The target is a type II toxin-antitoxin system RelE/ParE family toxin from Leptospirillum.

Target sequence: MKRVIWIGNSKKDLQQHFSRMAQREAGYQIYRLQEGFDPKDWKPLHGVGPSVREIRIHAENEYRIIYVAQFEEALYILHSFVKKTQKTPQRDLELARERLNIVLKERRT

Starting minibinder sequence: QKIKLSAENRRAVENFLKKAFGKNEDKSAKIEAKRRKLAAKAEELLKEGTMSRRELLMELFEFADENGLTDLFYDFLFESQ

Structure prediction before any mutation:
């Protein structure tokens, strides 16, 4: 089972901004990922980086959890946010890129 | 070989059920019925004895999805605050 590593405020943002129902769904989908299964609803985010994906949660709002899929021993959660428009805001994509770079830099030793 | 696979599967079921039941303090008859249903399925799958760990977990996830049991996992994110 993969460890979950929350980058920056990604866990805190989920706890503060996701509804109770969205948090329950997030927990279930993250557990599926930890056991090596895909989330029920996900898309690649090629603009952020290779093997970067988003979990898509459809509740009373649209929720997104951006993560890195390529590592066998750990699941890195880069960013958790409420999608308020049909397009993913550039600010959320830029934050995910920054946090991906942190992950990759720390693993280059 | 069979002994090692059975031990791995039992640990996977224990972890799966721990995630589903851990800090869920809801004692309603509806929630308790869901818990019993999931636990019964897990024991059934363990008795078959021929599944890989991945196959067993896949069956459990599918069973949870098909039977409306996924709300049992709501405590997962709060366990290690």

All structures and binding outcomes here are computed predictions, and none has been checked by experiment.

Candidate 1 makes the substitutions R53N and F76Q. In the starting binder, Arg53 on helix 3 forms a salt bridge with target Glu35, and Phe76 on helix 4 rests against target Gly27 and Tyr31. How do two amide side chains fare in their place?

Prediction: The candidate is expected to be a weaker binder, so the starting design remains the incumbent, the best so far. Gln76 hydrogen-bonds to target Gln34, while Asn53 finds no lasting partner. One hydrogen bond probably cannot repay the loss of both a charge pair and aromatic packing.

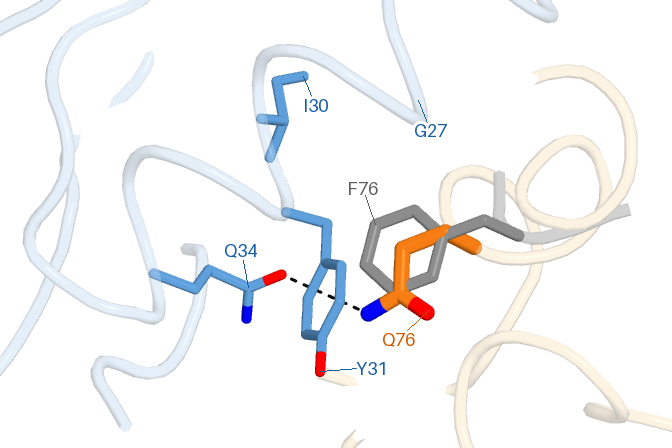
F76Q is shown with the old side chain in gray, the new one in orange, and target Gly27, Ile30, Tyr31 and Gln34 in blue. In every panel, a dashed line is a polar contact in that particular model; the description keeps to bonds found in a majority of the models.

Candidate 2 carries R54K and L57A on helix 3. Binder Arg54 hydrogen-bonds to the backbone of target Gly36 and leans on target Phe37, while binder Leu57 touches target Glu35 and Phe37. What follows from shortening both?

Prediction: The pair is predicted to diminish binding. Lys54 preserves both arginine contacts, but Ala57 reaches only target Phe37. Thinner nonpolar packing is a plausible cause, although neither substitution is tested alone.

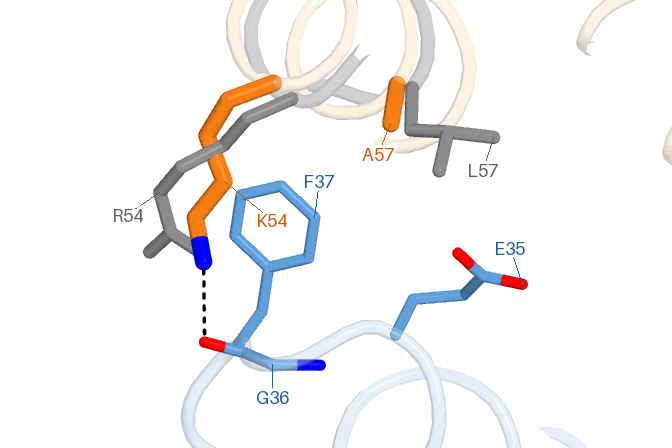
R54K and L57A appear beside target Glu35, Gly36 and Phe37.

Candidate 3 combines F61H and F78E. Binder Phe61 on helix 3 nestles among target Tyr28, Tyr31, Arg32, Glu35 and Phe37, with a backbone hydrogen bond to Tyr28. Binder Phe78 on helix 4 touches target Gln23. How does the interface respond to more polar residues?

Prediction: The calculation strongly disfavors them. No reliable bound arrangement emerges, so the new contacts are unknown. Histidine may fill the aromatic surroundings less well than phenylalanine, and glutamate adds a charge that is costly to bury.

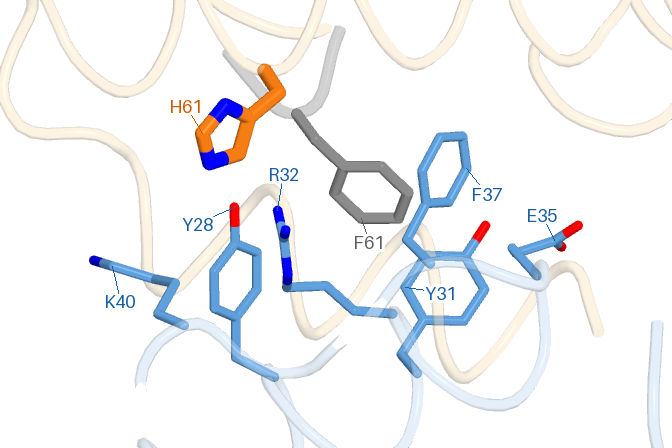
F61H is laid onto the incumbent's pose among target Tyr28, Tyr31, Arg32 and Phe37.

Candidate 4 introduces R53L and L77S. Binder Arg53 pairs with target Glu35, and binder Leu77 on helix 4 occupies a nonpolar patch formed by target Trp6, Leu14, Ala26, Gly27 and Ile30. What is the effect of gaining one leucine and giving up another?

Prediction: Weaker binding is expected. Leu53 has no persistent contact, and Ser77 makes a backbone hydrogen bond to target Gln23. Binder Phe76 now meets target Trp6 and Leu14, and binder Asp75 pairs with target Arg24, but these gains apparently fall short of replacing the original salt bridge and leucine packing.

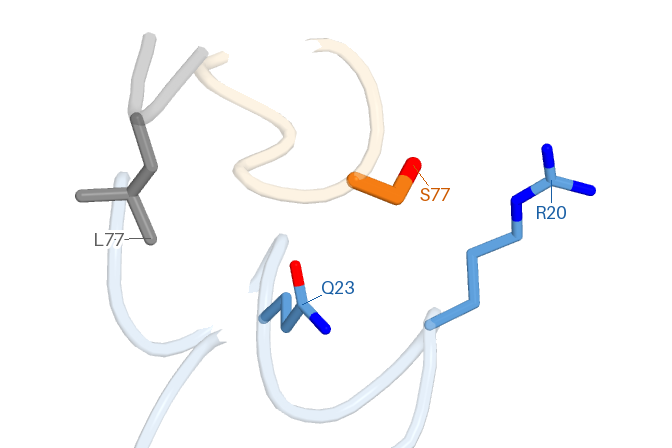
L77S is shown near target Arg20 and Gln23, with the old binder laid onto the new pose.

Candidate 5 has K19R and M58K. Binder Lys19 on helix 1 lies against target Tyr31, and binder Met58 on helix 3 against target Phe37. How do the new basic side chains suit these rings?

Prediction: Together they are predicted to be severely damaging, and the binder cannot be placed with confidence. K19R conserves charge, so suspicion falls more on M58K, which puts a charge into a nonpolar contact, but this is only an inference.

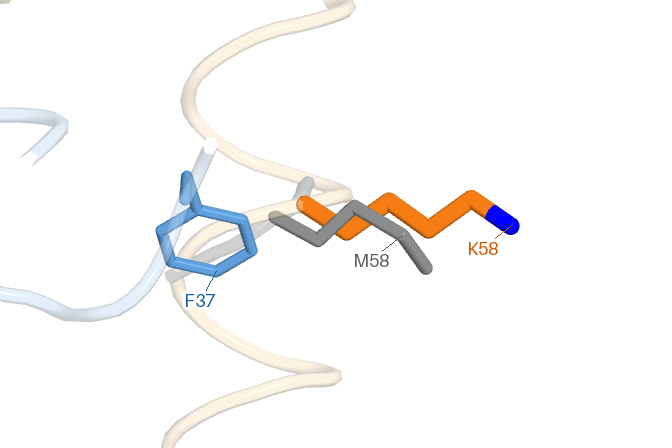
M58K is overlaid on the incumbent's pose next to target Phe37.

Candidate 6 pairs L57W with F73L. Binder Leu57 contacts target Glu35 and Phe37, and binder Phe73 on helix 4 contacts target Tyr28 and Tyr31. What happens when one site gains a ring and the other gives one up?

Prediction: This is expected to be a much weaker binder, with no trustworthy model of the complex. Tryptophan may crowd the target loop around Phe37, while leucine may cover the two tyrosines too sparsely.

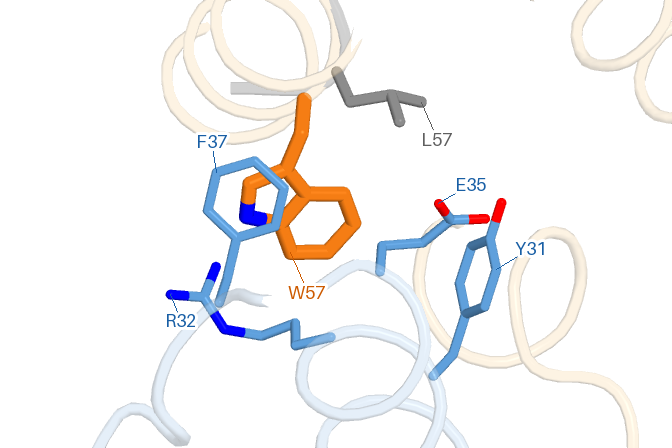
L57W is placed on the incumbent's pose with target Tyr31, Arg32, Glu35 and Phe37.

Candidate 7 makes R53A and L77F, changing the binder's partner for target Glu35 and its leucine in the patch around target Trp6 and Ile30. Which way does binding move?

Prediction: It is predicted to diminish sharply, and the binding geometry is uncertain. Alanine cannot form the salt bridge, and a rigid phenyl ring may be the wrong shape for the patch despite being hydrophobic.

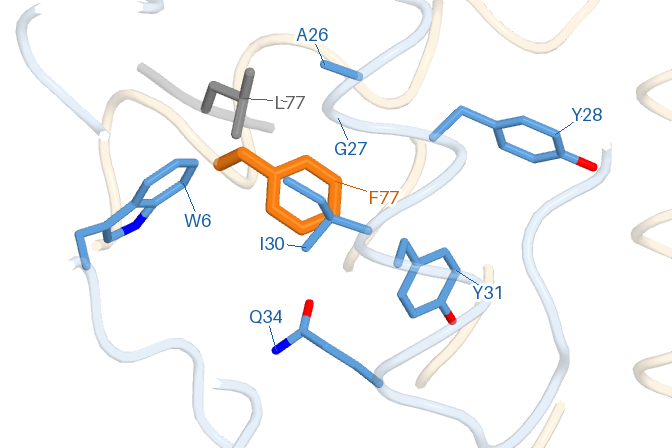
L77F is drawn with nearby target residues, including Trp6, Ala26, Gly27 and Ile30.

Candidate 8 brings R54S and F61M. Binder Arg54 holds the target loop at Gly36 and Phe37, and binder Phe61 sits among target Tyr28, Tyr31 and Phe37. How do serine and methionine compare?

Prediction: The pair is heavily disfavored by the calculation, which settles on no dependable pose. Serine is probably too short to reach the loop backbone, and flexible methionine lacks the flat face that packs well against aromatic rings.

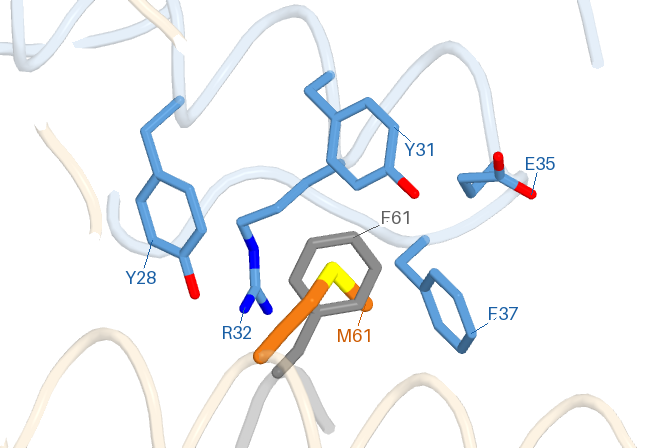
F61M is seen among target Tyr28, Tyr31, Arg32, Glu35 and Phe37.

Candidate 9 joins R11K to M58K. Binder Arg11 on helix 1 has no regular contact with the target, whereas binder Met58 touches target Phe37. What does M58K do in this company?

Prediction: The combination is predicted to be very damaging, again without a credible bound structure. Since its partner is a mild change at a noncontacting position, the case against Lys58 grows, though it is still not isolated.

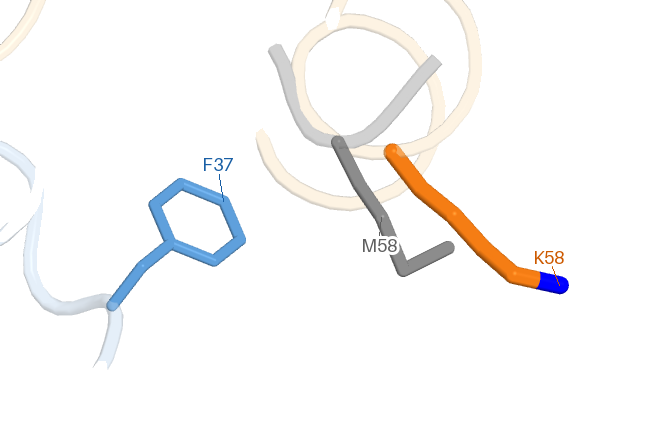
M58K is superimposed on the incumbent's pose beside target Phe37.

Candidate 10 alters helix 4 with F73W and L77I. Binder Phe73 rests on target Tyr28 and Tyr31, and binder Leu77 on target Trp6, Leu14, Ala26, Gly27 and Ile30. What comes of a larger ring and a differently branched chain?

Prediction: They are predicted to boost binding, and both are carried forward in the new incumbent. Trp73 keeps the two tyrosines and adds target Gly27, while Ile77 touches target Leu14 and Gln23. Binder Phe76 gains target Ile30, and binder Glu79 forms a backbone hydrogen bond with target Lys11. The broader ring and a resettled helix 4 may fit the target better, but the credit cannot be divided.

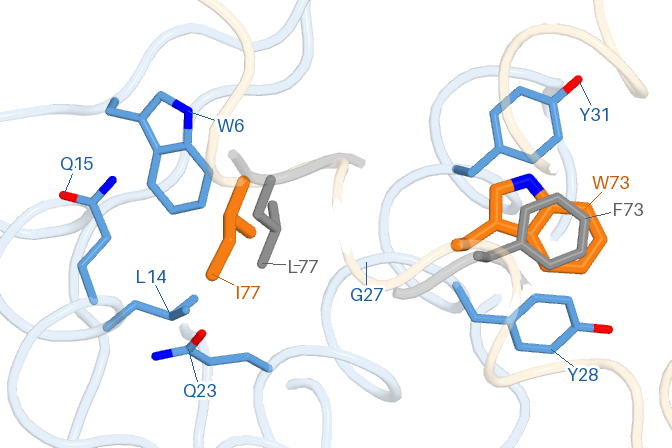
L77I and F73W are shown with target Trp6, Leu14, Gln23, Gly27, Tyr28 and Tyr31.

Candidate 11 adds K19F and Y74E. In the new incumbent, Lys19 touches target Met1 and Tyr31, and Tyr74 on helix 4 lies along target Arg24. How does an acid near that arginine fare, together with a ring at position 19?

Prediction: The result is expected to be a weaker binder. Phe19 retains both contacts, and Glu74 still lies against target Arg24 while forming salt bridges to it and to target Arg20. These contacts do not explain the decline, though exposed salt bridges often yield little because water already solvates the charges well.

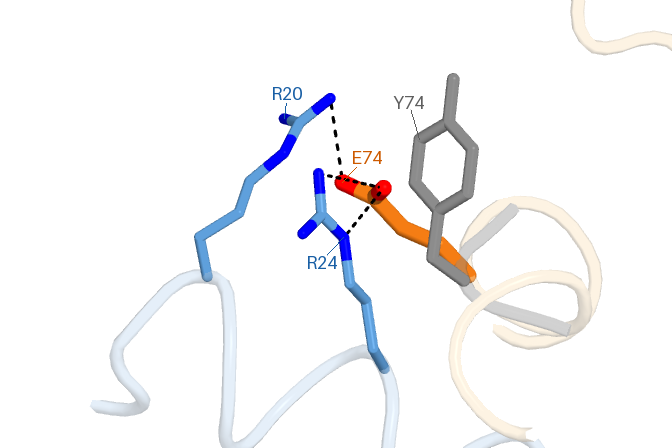
Y74E appears alongside target Arg20 and Arg24.

Candidate 12 contains N15Y and F61R. Binder Asn15 on helix 1 hydrogen-bonds to target Glu35, and binder Phe61 is surrounded by target Tyr28, Tyr31, Arg32 and Phe37. What do tyrosine and arginine bring?

Prediction: They are predicted to diminish binding greatly, leaving the complex poorly defined. Arg61 would place a positive charge in a largely aromatic site near target Arg32, and Tyr15 may be too bulky to preserve the hydrogen bond.

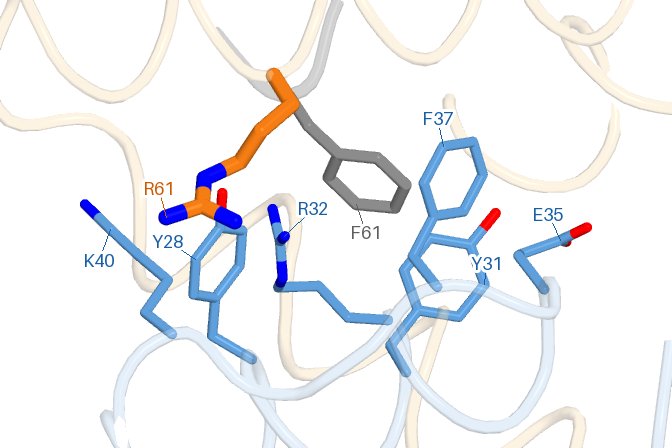
F61R is laid onto the incumbent's pose near target Tyr28, Tyr31, Arg32, Phe37 and Lys40.

Candidate 13 makes F16V and W73R. Binder Phe16 on helix 1 touches target Tyr31, and binder Trp73 spans target Gly27, Tyr28 and Tyr31. How does the design respond to exchanging both rings?

Prediction: A far weaker binder is expected. Val16 still reaches target Tyr31, but Arg73 retains only target Tyr28. Losing broad aromatic coverage of this target helix is a likely cause, and the smaller valine may contribute.

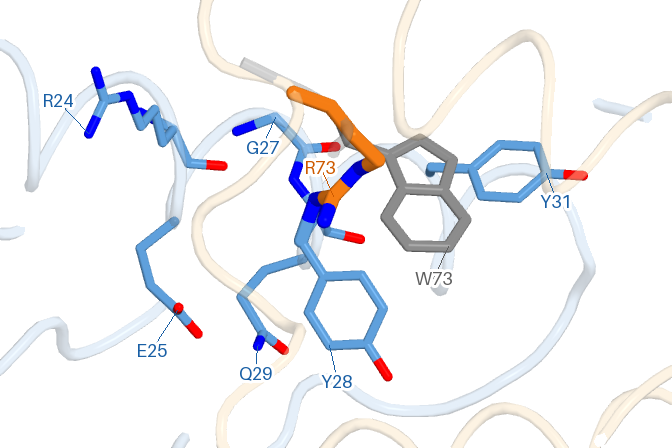
W73R is displayed with target residues including Arg24, Gly27, Tyr28 and Tyr31.

Candidate 14 carries E25S and F76Y. Binder Glu25 lies in a loop without a stable target contact, and binder Phe76 touches target Gly27 and Ile30. What is the effect of these two hydroxyl-bearing replacements?

Prediction: They are favored by the calculation, and both pass into the incumbent. Ser25 likewise has no stable partner, while Tyr76 lies against target Tyr31. Binder Ile77 gains target Ile30 and Tyr31, and binder Phe78 gains target Trp6, although binder Glu79 loses its hydrogen bond to target Lys11. Repacking along helix 4 plausibly explains the gain, but a contribution from the loop cannot be excluded.

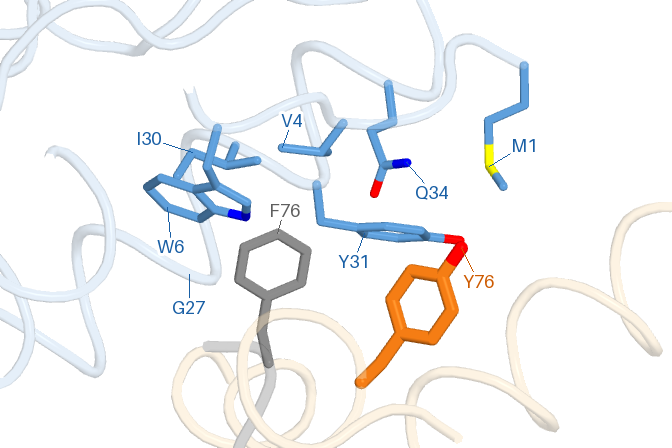
F76Y is shown amid target residues including Trp6, Gly27, Ile30, Tyr31 and Gln34.

Candidate 15 combines M58K and T70V. Binder Met58 touches target Phe37, and binder Thr70 on helix 4 touches target Tyr28. How do lysine and valine fare in the updated incumbent?

Prediction: The calculation strongly disfavors the pair. Both residues keep their partners, and binder Tyr74 even gains target Arg20, so the contacts alone do not account for it. Every candidate with Lys58 has fared badly, which suggests a cost to holding a charge against target Phe37.

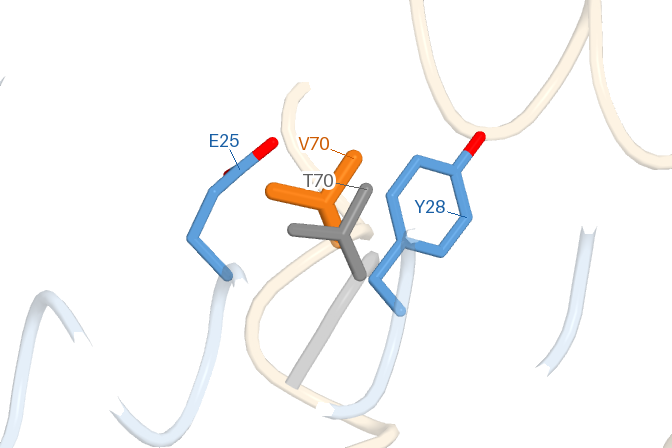
T70V is drawn next to target Glu25 and Tyr28.

Candidate 16 introduces T70L and I77M. Binder Thr70 sits against target Tyr28, and binder Ile77 now against target Gly27, Ile30 and Tyr31. What happens with longer nonpolar side chains?

Prediction: They are predicted to be highly damaging, and no convincing pose results. Threonine and isoleucine both branch close to the backbone, and their longer replacements may not fit where helix 4 meets the target.

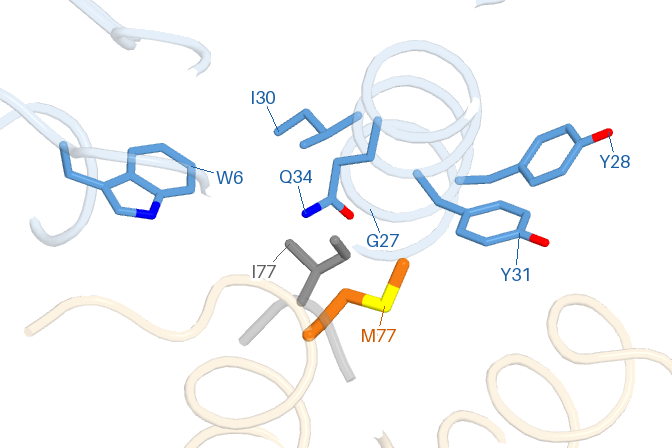
I77M is seen with target Trp6, Gly27, Ile30 and Tyr31.

Candidate 17 has D65Y and I77P. Binder Asp65 on helix 3 touches and hydrogen-bonds to target Tyr28 and forms a salt bridge with target Lys40. Binder Ile77 contacts target Gly27, Ile30 and Tyr31. How do tyrosine and proline suit these places?

Prediction: Binding is expected to be much weaker, with the binder's placement unresolved. Tyrosine cannot supply the negative charge, and proline, lacking a backbone amide hydrogen, may distort helix 4.

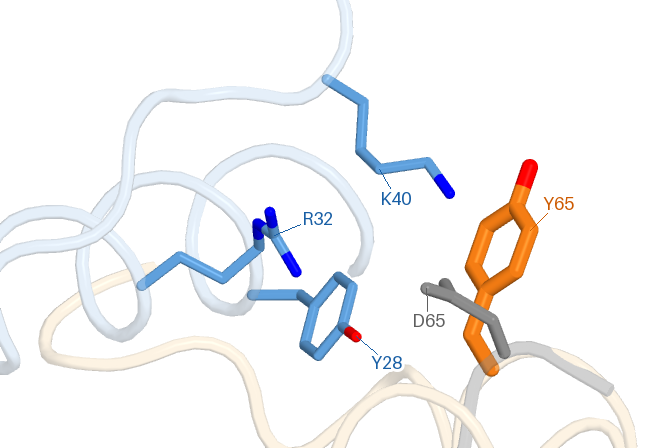
D65Y is overlaid on the incumbent's pose with target Tyr28, Arg32 and Lys40.

Candidate 18 makes R54Y and F61Y. Binder Arg54 engages the backbone of target Gly36 and the ring of target Phe37, while binder Phe61 contacts target Tyr28, Tyr31, Arg32, Glu35 and Phe37. What do two tyrosines do here?

Prediction: They are predicted to diminish binding severely, and their contacts cannot be assigned reliably. The added hydroxyl at position 61 may lack room or a partner, or Tyr54 may fail to reproduce the hydrogen bond to the loop.

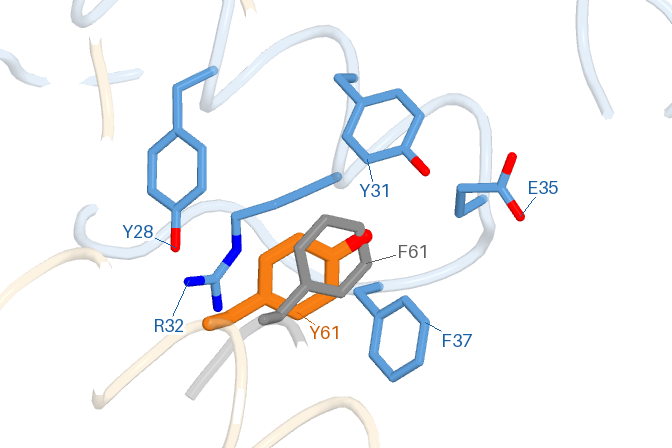
F61Y appears among target Tyr28, Tyr31, Arg32, Glu35 and Phe37.

The best design overall is candidate 14, which carries E25S, F73W, F76Y and L77I and is expected to be a much stronger binder than the starting design.

Final sequence: QKIKLSAENRRAVENFLKKAFGKNSDKSAKIEAKRRKLAAKAEELLKEGTMSRRELLMELFEFADENGLTDLWYDYIFESQ

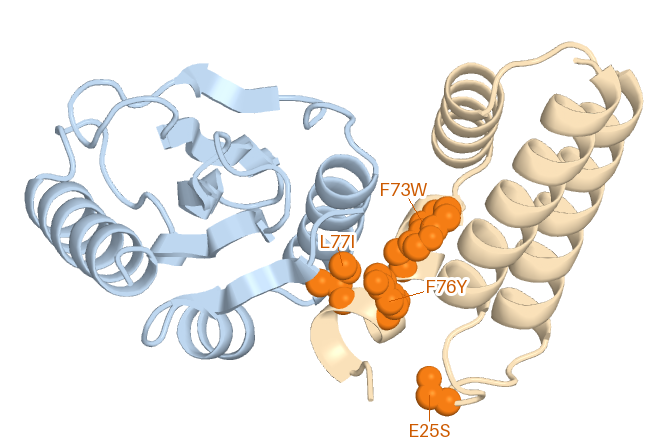
The whole final complex is shown with the target in pale blue, the binder in pale orange, and the side chains changed by E25S, F73W, F76Y and L77I as orange spheres.

The predictions favor a binder that covers target Tyr28, Tyr31 and Phe37 with closely fitting aromatic and nonpolar side chains, though paired substitutions make each position's preference an inference. On binder helix 3, that means phenylalanine at 61, with Leu57 and Met58 against target Phe37. Polar contacts border this core, linking binder Arg53 to target Glu35, binder Arg54 to the backbone of target Gly36, and binder Asp65 to target Tyr28 and Lys40. From helix 1, binder Phe16 and Lys19 add cover for target Tyr31.

On binder helix 4, the calculation favors modest reshaping that preserves chemical character: tryptophan at 73 across both target tyrosines, tyrosine at 76 against target Tyr31, and isoleucine at 77 against target Gly27, Ile30 and Tyr31. Binder Thr70 stays beside target Tyr28, binder Tyr74 hydrogen-bonds to target Arg20 and Gln23, and binder Phe78 covers target Trp6 and Leu14.

The predictions disfavor candidates that replace binder Phe61, put a positive charge at 58 or 73, give up the salt bridges at 53 or 65, or place serine, phenylalanine, methionine or proline at 77. New polar contacts appear to be a poor trade for well-fitted packing against this target.